Researcher: The target is the RNA chaperone Hfq from Saccharibacillus: MSNGTSGEPKSSFNQDDQLRQLLESGKECTVITTNGVRVQGKIEAFDRFVIVVRMSAGKQSLIYKHAVSTVVAEKVK

The starting nanobody, numbered sequentially along its chain, is: QVQLVESGGGLVQAGGSLRLSCAASGFTSSIDSMAWFRRAPGKEREFVAAIFLSSGSTFYTDSVKGRFTISRDHAKNTVSLQMNSLRPEDTAVYYCAAYRLRRPRGRLDTYWGQGTRVTVSA

Co-folded model of the target and the binder:
């Protein structure tokens, strides 16, 4: 059954695969929370419930996966 | 030996309050964040509240905002969860977690307590 959906991507259903790829590649990404906070950096670690993003100047952000809306990989130049 | 010990659970009527406590011991370096999770009967463990110990920043799941408050005790690696206006759907085993970031790349240490039971009767 083919259904023209609203086009609302559900990025969370592939979240751990995406996070593993970003962790292994070291690519810059942006983690966007459900309340719209944007955290830009590289995935340093994650587990079942949390993501660690290393940002510029060596700062780290611990983000609870429950609050993640989208993870966007930056394009390499 | 690293340990997290929860306390303060119990039986309370709807509308009532409880204060949970979690004491972390055995850590040789700073804990980055402490959090509360809960597992209701038949469900998976879910996030409730968290605090970053250095900055004091807090975060809550939507269903508990305005009712629950996480706070820290600077002297003891202890966090508390003040639970007000409790509802039957808050009934769960509440788990404390501690997160420690190690300086080597990709190192995240996660520690869990054994849990404390909260039952909210109608």
């Amino acid at each position: 059954m083919s259904n023209g959906t609203s086009g609302e991507p559900k990025s969370s259903f592939n979240q751990d695969d995406q996070l593993r790829q970003l962790l292994e590649s070291g690519k810059e990404c942006t983690v966007i929370t459900t309340n719209g906070v944007r955290v830009q950096g590289k995935i340093e670690a994650f587990d079942r419930f949390v993501i660690v993003v290393r940002m510029s100047a060596g700062k780290q952000s611990l983000i609870y996966k429950h609050a993640v809306s989208t993870v966007v990989a930056e394009k390499v130049k | 030996q690293v340990q997290l010990v929860e306390s303060g659970g119990g039986l309370v009527q709807a509308g009532g309050s409880l204060r949970l406590s979690c004491a972390a011991s055995g850590f040789t370096s700073s804990i980055d964040s402490m959090a509360w999770f809960r597992r209701a009967p038949g469900k998976e463990r879910e996030f409730v509240a968290a605090i970053f110990l250095s900055s004091g920043s807090t975060f809550y799941t939507d269903s508990v905002k305005g009712r629950f408050t996480i706070s820290r005790d600077h002297a003891k690696n202890t966090v508390s969860l003040q639970m007000n206006s409790l509802r039957p759907e808050d009934t769960a085993v509440y788990y404390c977690a501690a997160y420690r970031l190690r300086r080597p790349r990709g190192r995240l240490d996660t520690y869990w307590g054994q849990g404390t039971r909260v039952t909210v009767s109608a």

Modeller: All the structures and changes in binding here are computed predictions, not measurements.

Researcher: The binder's F52, in CDR2, rests against target L62. Does F52M reduce predicted binding?

Modeller: No, predicted binding holds. Methionine keeps the contact with L62 and also reaches target Y64, so a flexible hydrophobic chain can apparently stand in for the ring. The starting design remains the current lead.

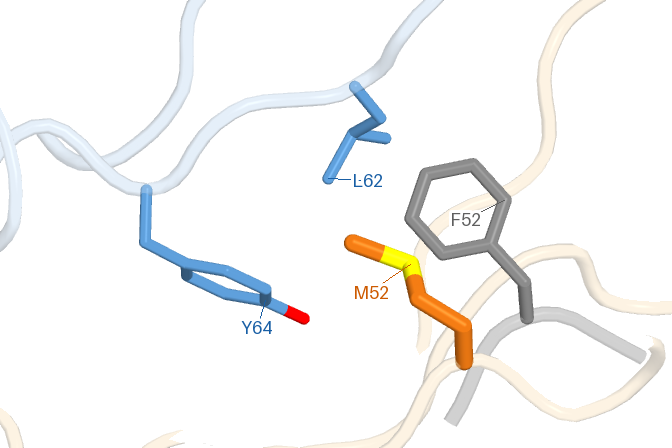
F52M beside target L62 and Y64, with the old side chain gray, the new one orange and target residues blue. Throughout, dashed lines are the polar contacts of just the one model drawn; the text goes by what most predictions agree on, which may be fewer bonds.

Researcher: In CDR1, S33 hydrogen-bonds to target Y64, which M34 only grazes. Do S33F and M34W together push the modelled affinity up or down?

Modeller: Up, and this variant becomes the current lead. F33 lies against target V52 and L62, while W34 makes no lasting contact. The pose shifts: binder F47, F52 and F59 gain contacts with target L62, V52 and S61 respectively, while binder A50 leaves target Y64 and binder L101 loosens from target Q60. Covering hydrophobic strand residues with a ring plausibly helps, though the two mutations aren't separated here.

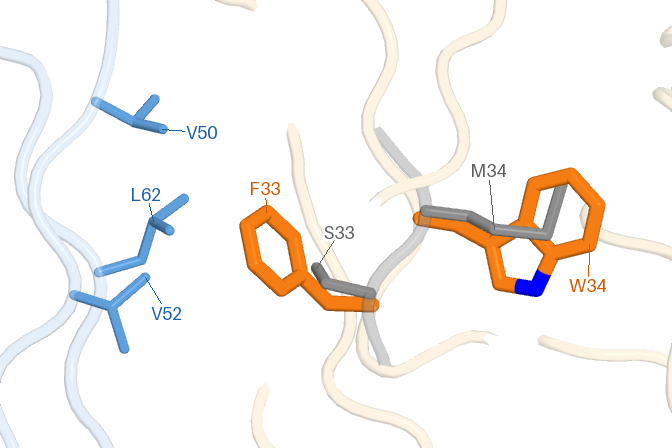
S33F and M34W with target V50, V52 and L62, the old binder laid onto the new pose.

Researcher: L101 in CDR3 now only brushes target E44, A45, V52 and Q60. In what direction, if any, would L101I move predicted binding?

Modeller: Upward, so it joins the current lead. I101 sits more snugly against E44 and V52. Isoleucine is the same size as leucine but branches nearer the backbone, which suggests the gain comes from shape.

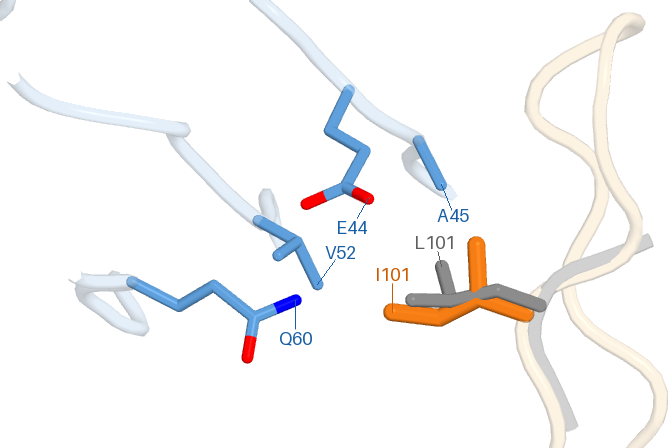
L101I with target E44, A45, V52 and Q60.

Researcher: Binder F33 covers target V52 and L62, and R103 in CDR3 forms a salt bridge with target E44, near the target's similarly charged R54. Does F33G with R103K reduce predicted binding?

Modeller: Yes, sharply, and no reliable pose emerges. Lysine keeps the positive charge whereas glycine removes the whole side chain, so I suspect F33G more, without being able to isolate it.

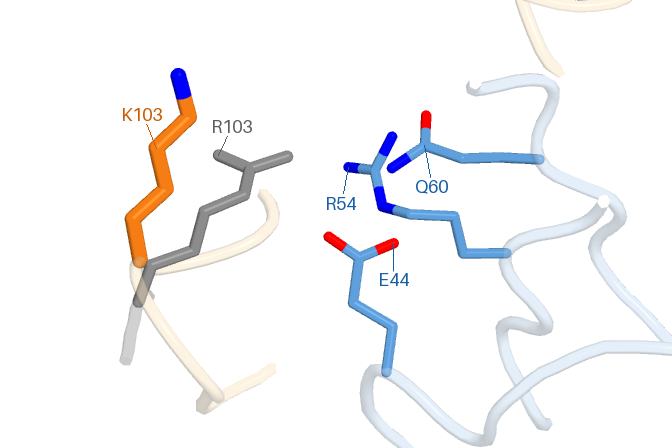
R103K with target E44, R54 and Q60.

Researcher: In CDR2, F52 contacts target V52, Q60, S61 and L62, and F59 shares the last two. I'd welcome your opinion on whether F52V with F59Y pushes the expected affinity up or down.

Modeller: Down, by a lot. The binder can't be placed with confidence, so there are no new contacts to read. Valine may be too short to span that strand surface, or tyrosine's hydroxyl may be hard to accommodate.

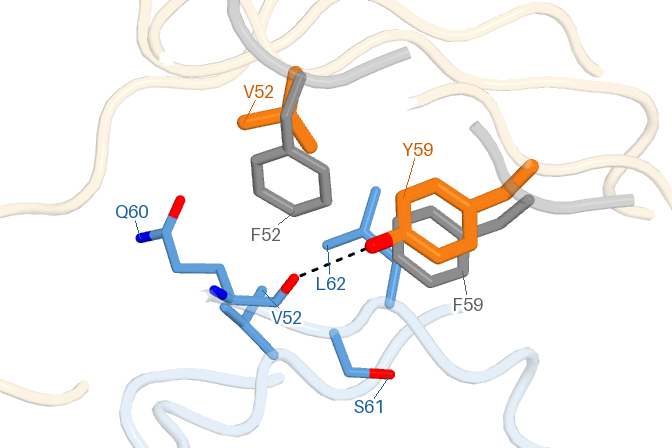
F52V and F59Y with target V52, Q60, S61 and L62.

Researcher: Also in CDR2, S54 skims target Q60, while F59 leans on target S61 and L62. Which way, if any, would S54L with F59L move computed binding?

Modeller: Downward. L54 finds no stable partner, and L59 still meets S61 and L62. Elsewhere, binder F37 and W112 lose target F49, and F37 meets target Y64 as binder E46 leaves it. Binder I101 gains target A45, and binder R105 gains a backbone hydrogen bond to target R20. Those additions may not make up for uncovering F49.

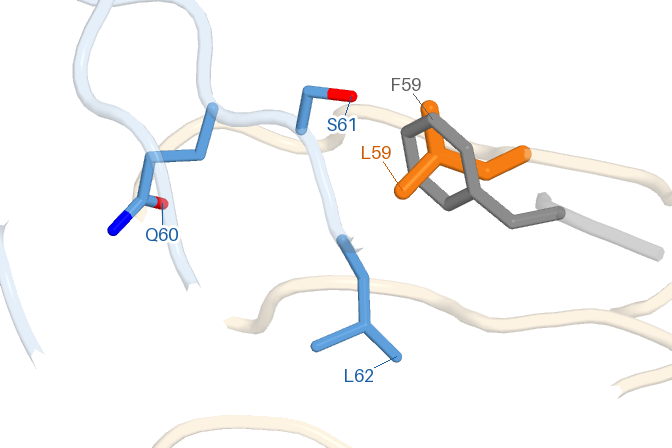
F59L with target Q60, S61 and L62.

Researcher: W34 in CDR1 has no consistent target contact, and R107 in CDR3 just reaches target A45. Does W34M with R107Y reduce predicted binding?

Modeller: No, it increases it, and both mutations enter the current lead. The restored M34 has no steady contact either, Y107 only grazes A45, and binder I101 now settles against A45. The contacts explain little, so the effect may be indirect, perhaps through loop shape. The variant does show that the design can do without W34.

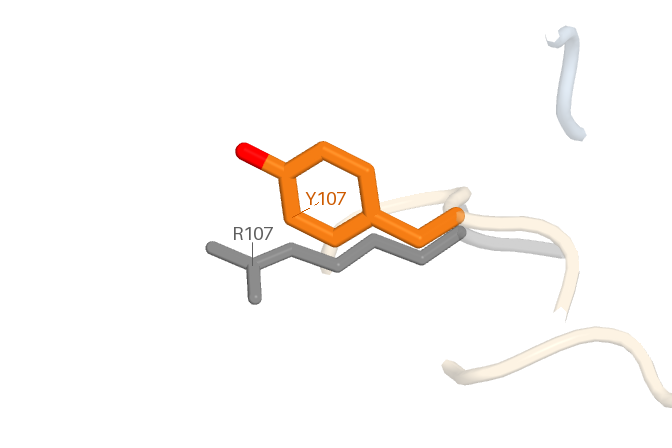
R107Y, with no target residue near enough to be drawn.

Researcher: S57 in CDR2 has no regular partner on the target. Would you expect S57D to push affinity up or down?

Modeller: Neither direction, it seems from the prediction, so the current lead keeps serine. D57 forms a salt bridge with target K59, but the cost of taking water away from two charges may cancel their attraction.

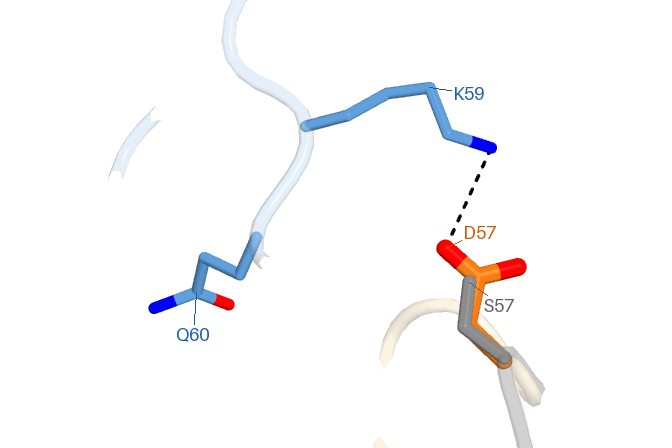
S57D with target K59 and Q60.

Researcher: Binder S57 is still unpartnered, and I101 fits against target E44, A45 and V52. In what direction, if any, would S57Y with I101V move modelled binding?

Modeller: Downward. Y57 lies along target K59, but V101 retains only E44. Valine is one carbon smaller than isoleucine and probably fills the site less well, although Y57 could share responsibility.

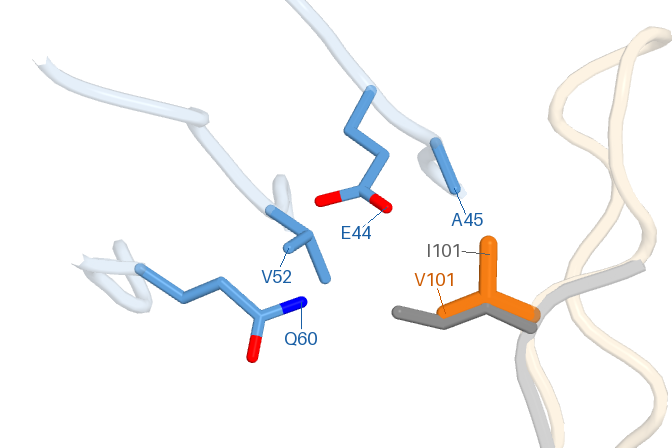
I101V with target E44, A45, V52 and Q60.

Researcher: Take I101 again, against target E44, A45 and V52, and binder Y107, at the edge of A45. Does I101D with Y107N reduce predicted binding?

Modeller: Yes, severely, leaving no trustworthy pose. Aspartate would bring a negative charge next to E44 and onto a partly hydrophobic patch. That is a likely cause, though losing the ring at 107 may also count.

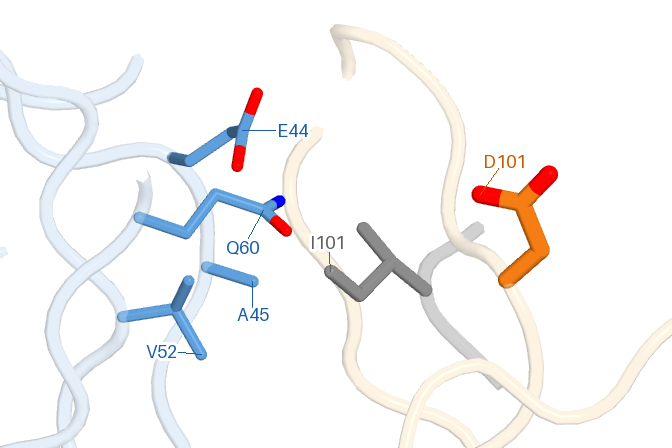
I101D with target E44, A45, V52 and Q60.

Researcher: Binder F33 and F52 both cover target V52 and L62, with F52 also on Q60. What is your view of F33A with F52T: is computed affinity up or down?

Modeller: Far down. A33 hardly reaches L62. T52 contacts target Q60 and S61 and hydrogen-bonds to the Q60 backbone, as binder S57 now does too. Binder A50 gains L62, and binder F59 trades target S61 for I63. The new polar bonds seem a poor substitute for two rings over a hydrophobic surface.

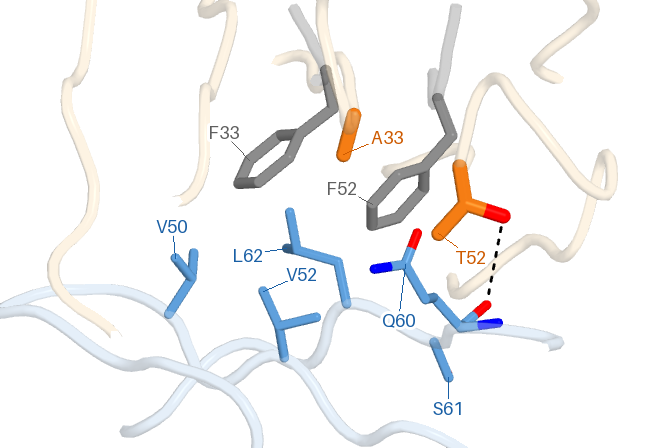
F33A and F52T with target V50, V52, Q60, S61 and L62.

Researcher: With binder F52 on target V52, Q60 and L62, and I101 on target E44, A45 and V52, where would F52D plus I101V move predicted binding, if anywhere?

Modeller: Downward. D52 merely brushes Q60, and V101 keeps E44 and V52 but loses A45. Binder G106 also loses its backbone hydrogen bond with target F46. In return, binder D32 hydrogen-bonds to Q60, F33 reaches Q60 and Y99 meets L62, which may cushion the loss of hydrophobic contact. Either mutation could account for the decline.

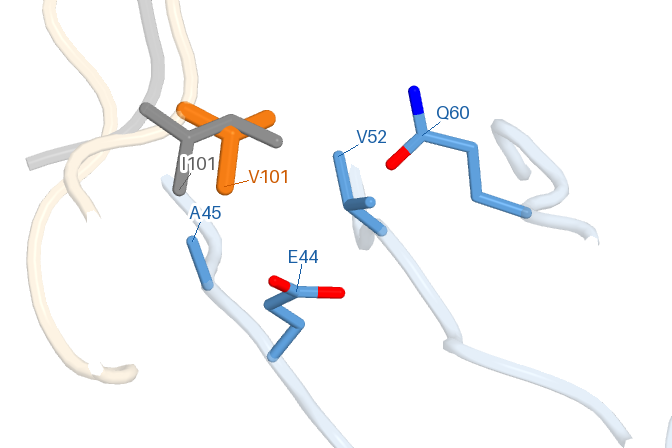
I101V with target E44, A45, V52 and Q60.

Researcher: Binder R103 pairs with target E44 while sitting near target R54. I'd welcome your opinion on whether R103Y pushes modelled affinity up or down.

Modeller: Neither, it seems, and the current lead keeps arginine. Y103 rests on E44 and hydrogen-bonds to it, while binder I101 loses its E44 contact. The salt bridge appears replaceable, perhaps because tyrosine still engages E44 without being repelled by R54.

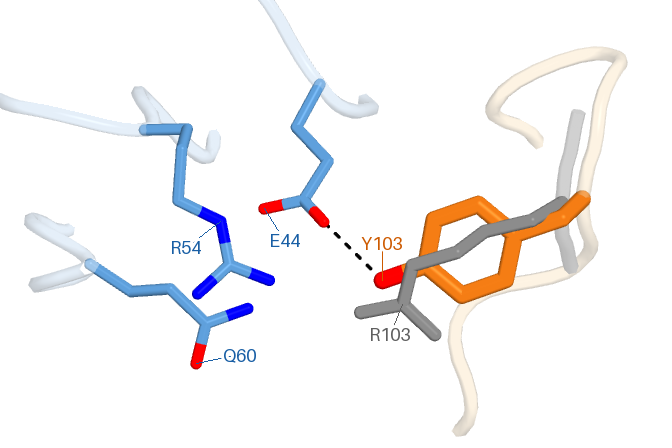
R103Y with target E44, R54 and Q60.

Researcher: In CDR3, Y99 lightly touches target D47 and V50, and R103 has its bridge to target E44. In what direction, if any, would Y99R with R103E move computed binding?

Modeller: Steeply downward, with no dependable pose. Glutamate at 103 would face the negative E44, and arginine at 99 would put a charge near the hydrophobic V50. Either might be disruptive, but there are no contacts to confirm it.

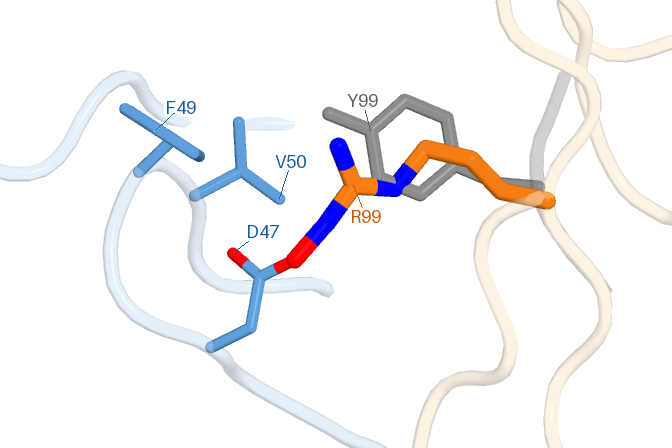
Y99R with target D47, F49 and V50.

Researcher: Binder Y99 skims target D47 and V50, and G106, also in CDR3, shares a backbone-to-backbone hydrogen bond with target F46. Does Y99E with G106N reduce predicted binding?

Modeller: Yes, greatly. E99 sits near the similarly charged D47, and N106 contacts target L23 in place of the bond to F46. Binder R45 and F47 gain contacts with target F49 and V50 respectively. Repulsion may be the problem, or the loop may need glycine's flexibility to pair with the target strand, or both.

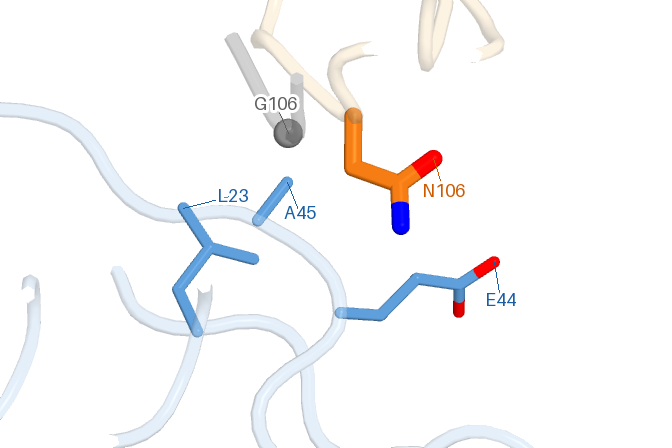
G106N with target L23, E44 and A45.

Researcher: L108 in CDR3 lies across target A45, F46 and D47, and R103 pairs with target E44. Do R103N and L108N push the expected affinity up or down?

Modeller: Down, and by a wide margin, with no convincing pose. Since position 103 tolerates tyrosine, I suspect the loss of leucine's hydrophobic contact. However, asparagine at 103 may be too short to engage E44 as tyrosine does.

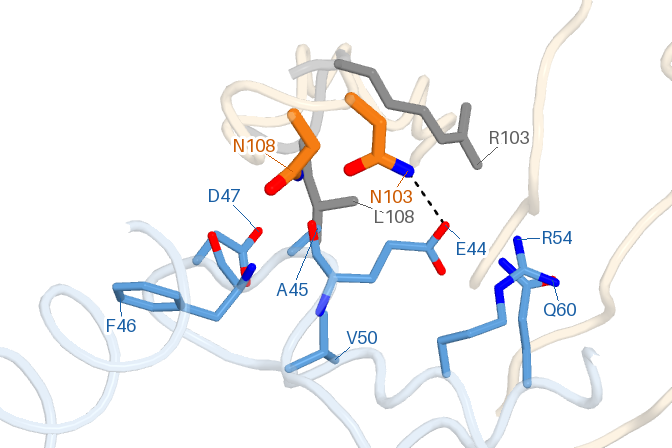
R103N and L108N with target E44, A45, F46, D47 and R54 among the residues drawn.

Researcher: Which design comes out best overall?

Modeller: The one carrying S33F, L101I and R107Y, with methionine back at 34. It is predicted to bind far better than the start, with a confidently modelled interface. Its sequence is: QVQLVESGGGLVQAGGSLRLSCAASGFTSSIDFMAWFRRAPGKEREFVAAIFLSSGSTFYTDSVKGRFTISRDHAKNTVSLQMNSLRPEDTAVYYCAAYRIRRPRGYLDTYWGQGTRVTVSA

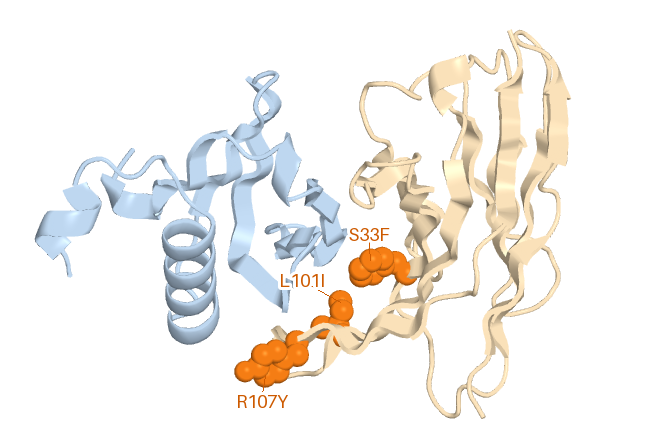
The whole final complex, with the target pale blue, the binder pale orange and side chains that differ from the start as orange spheres.

Researcher: What does this target want from a binder?

Modeller: The predictions favor large hydrophobic side chains over the target strands around V52 and L62. Binder F33, F52 and F59 supply them, and methionine also serves at 52 in the starting design. Along target E44 to D47, they favor isoleucine at binder position 101, glycine at 106 for backbone pairing, leucine at 108, and arginine or tyrosine at 103 to engage E44. Binder T110 adds a hydrogen bond to D47. The framework contributes too, with F37 and W112 on target F49, F47 on target L62 and Y64, and D62 hydrogen-bonded to target N35.

The predictions disfavor shrinking the binder's rings at 33 and 52, placing acidic side chains near target E44 or D47, and putting asparagine at binder positions 106 or 108, though all these warnings rest on paired mutations. An extra salt bridge to target K59 brings no predicted gain, so close hydrophobic fit appears to matter more than added polar contacts.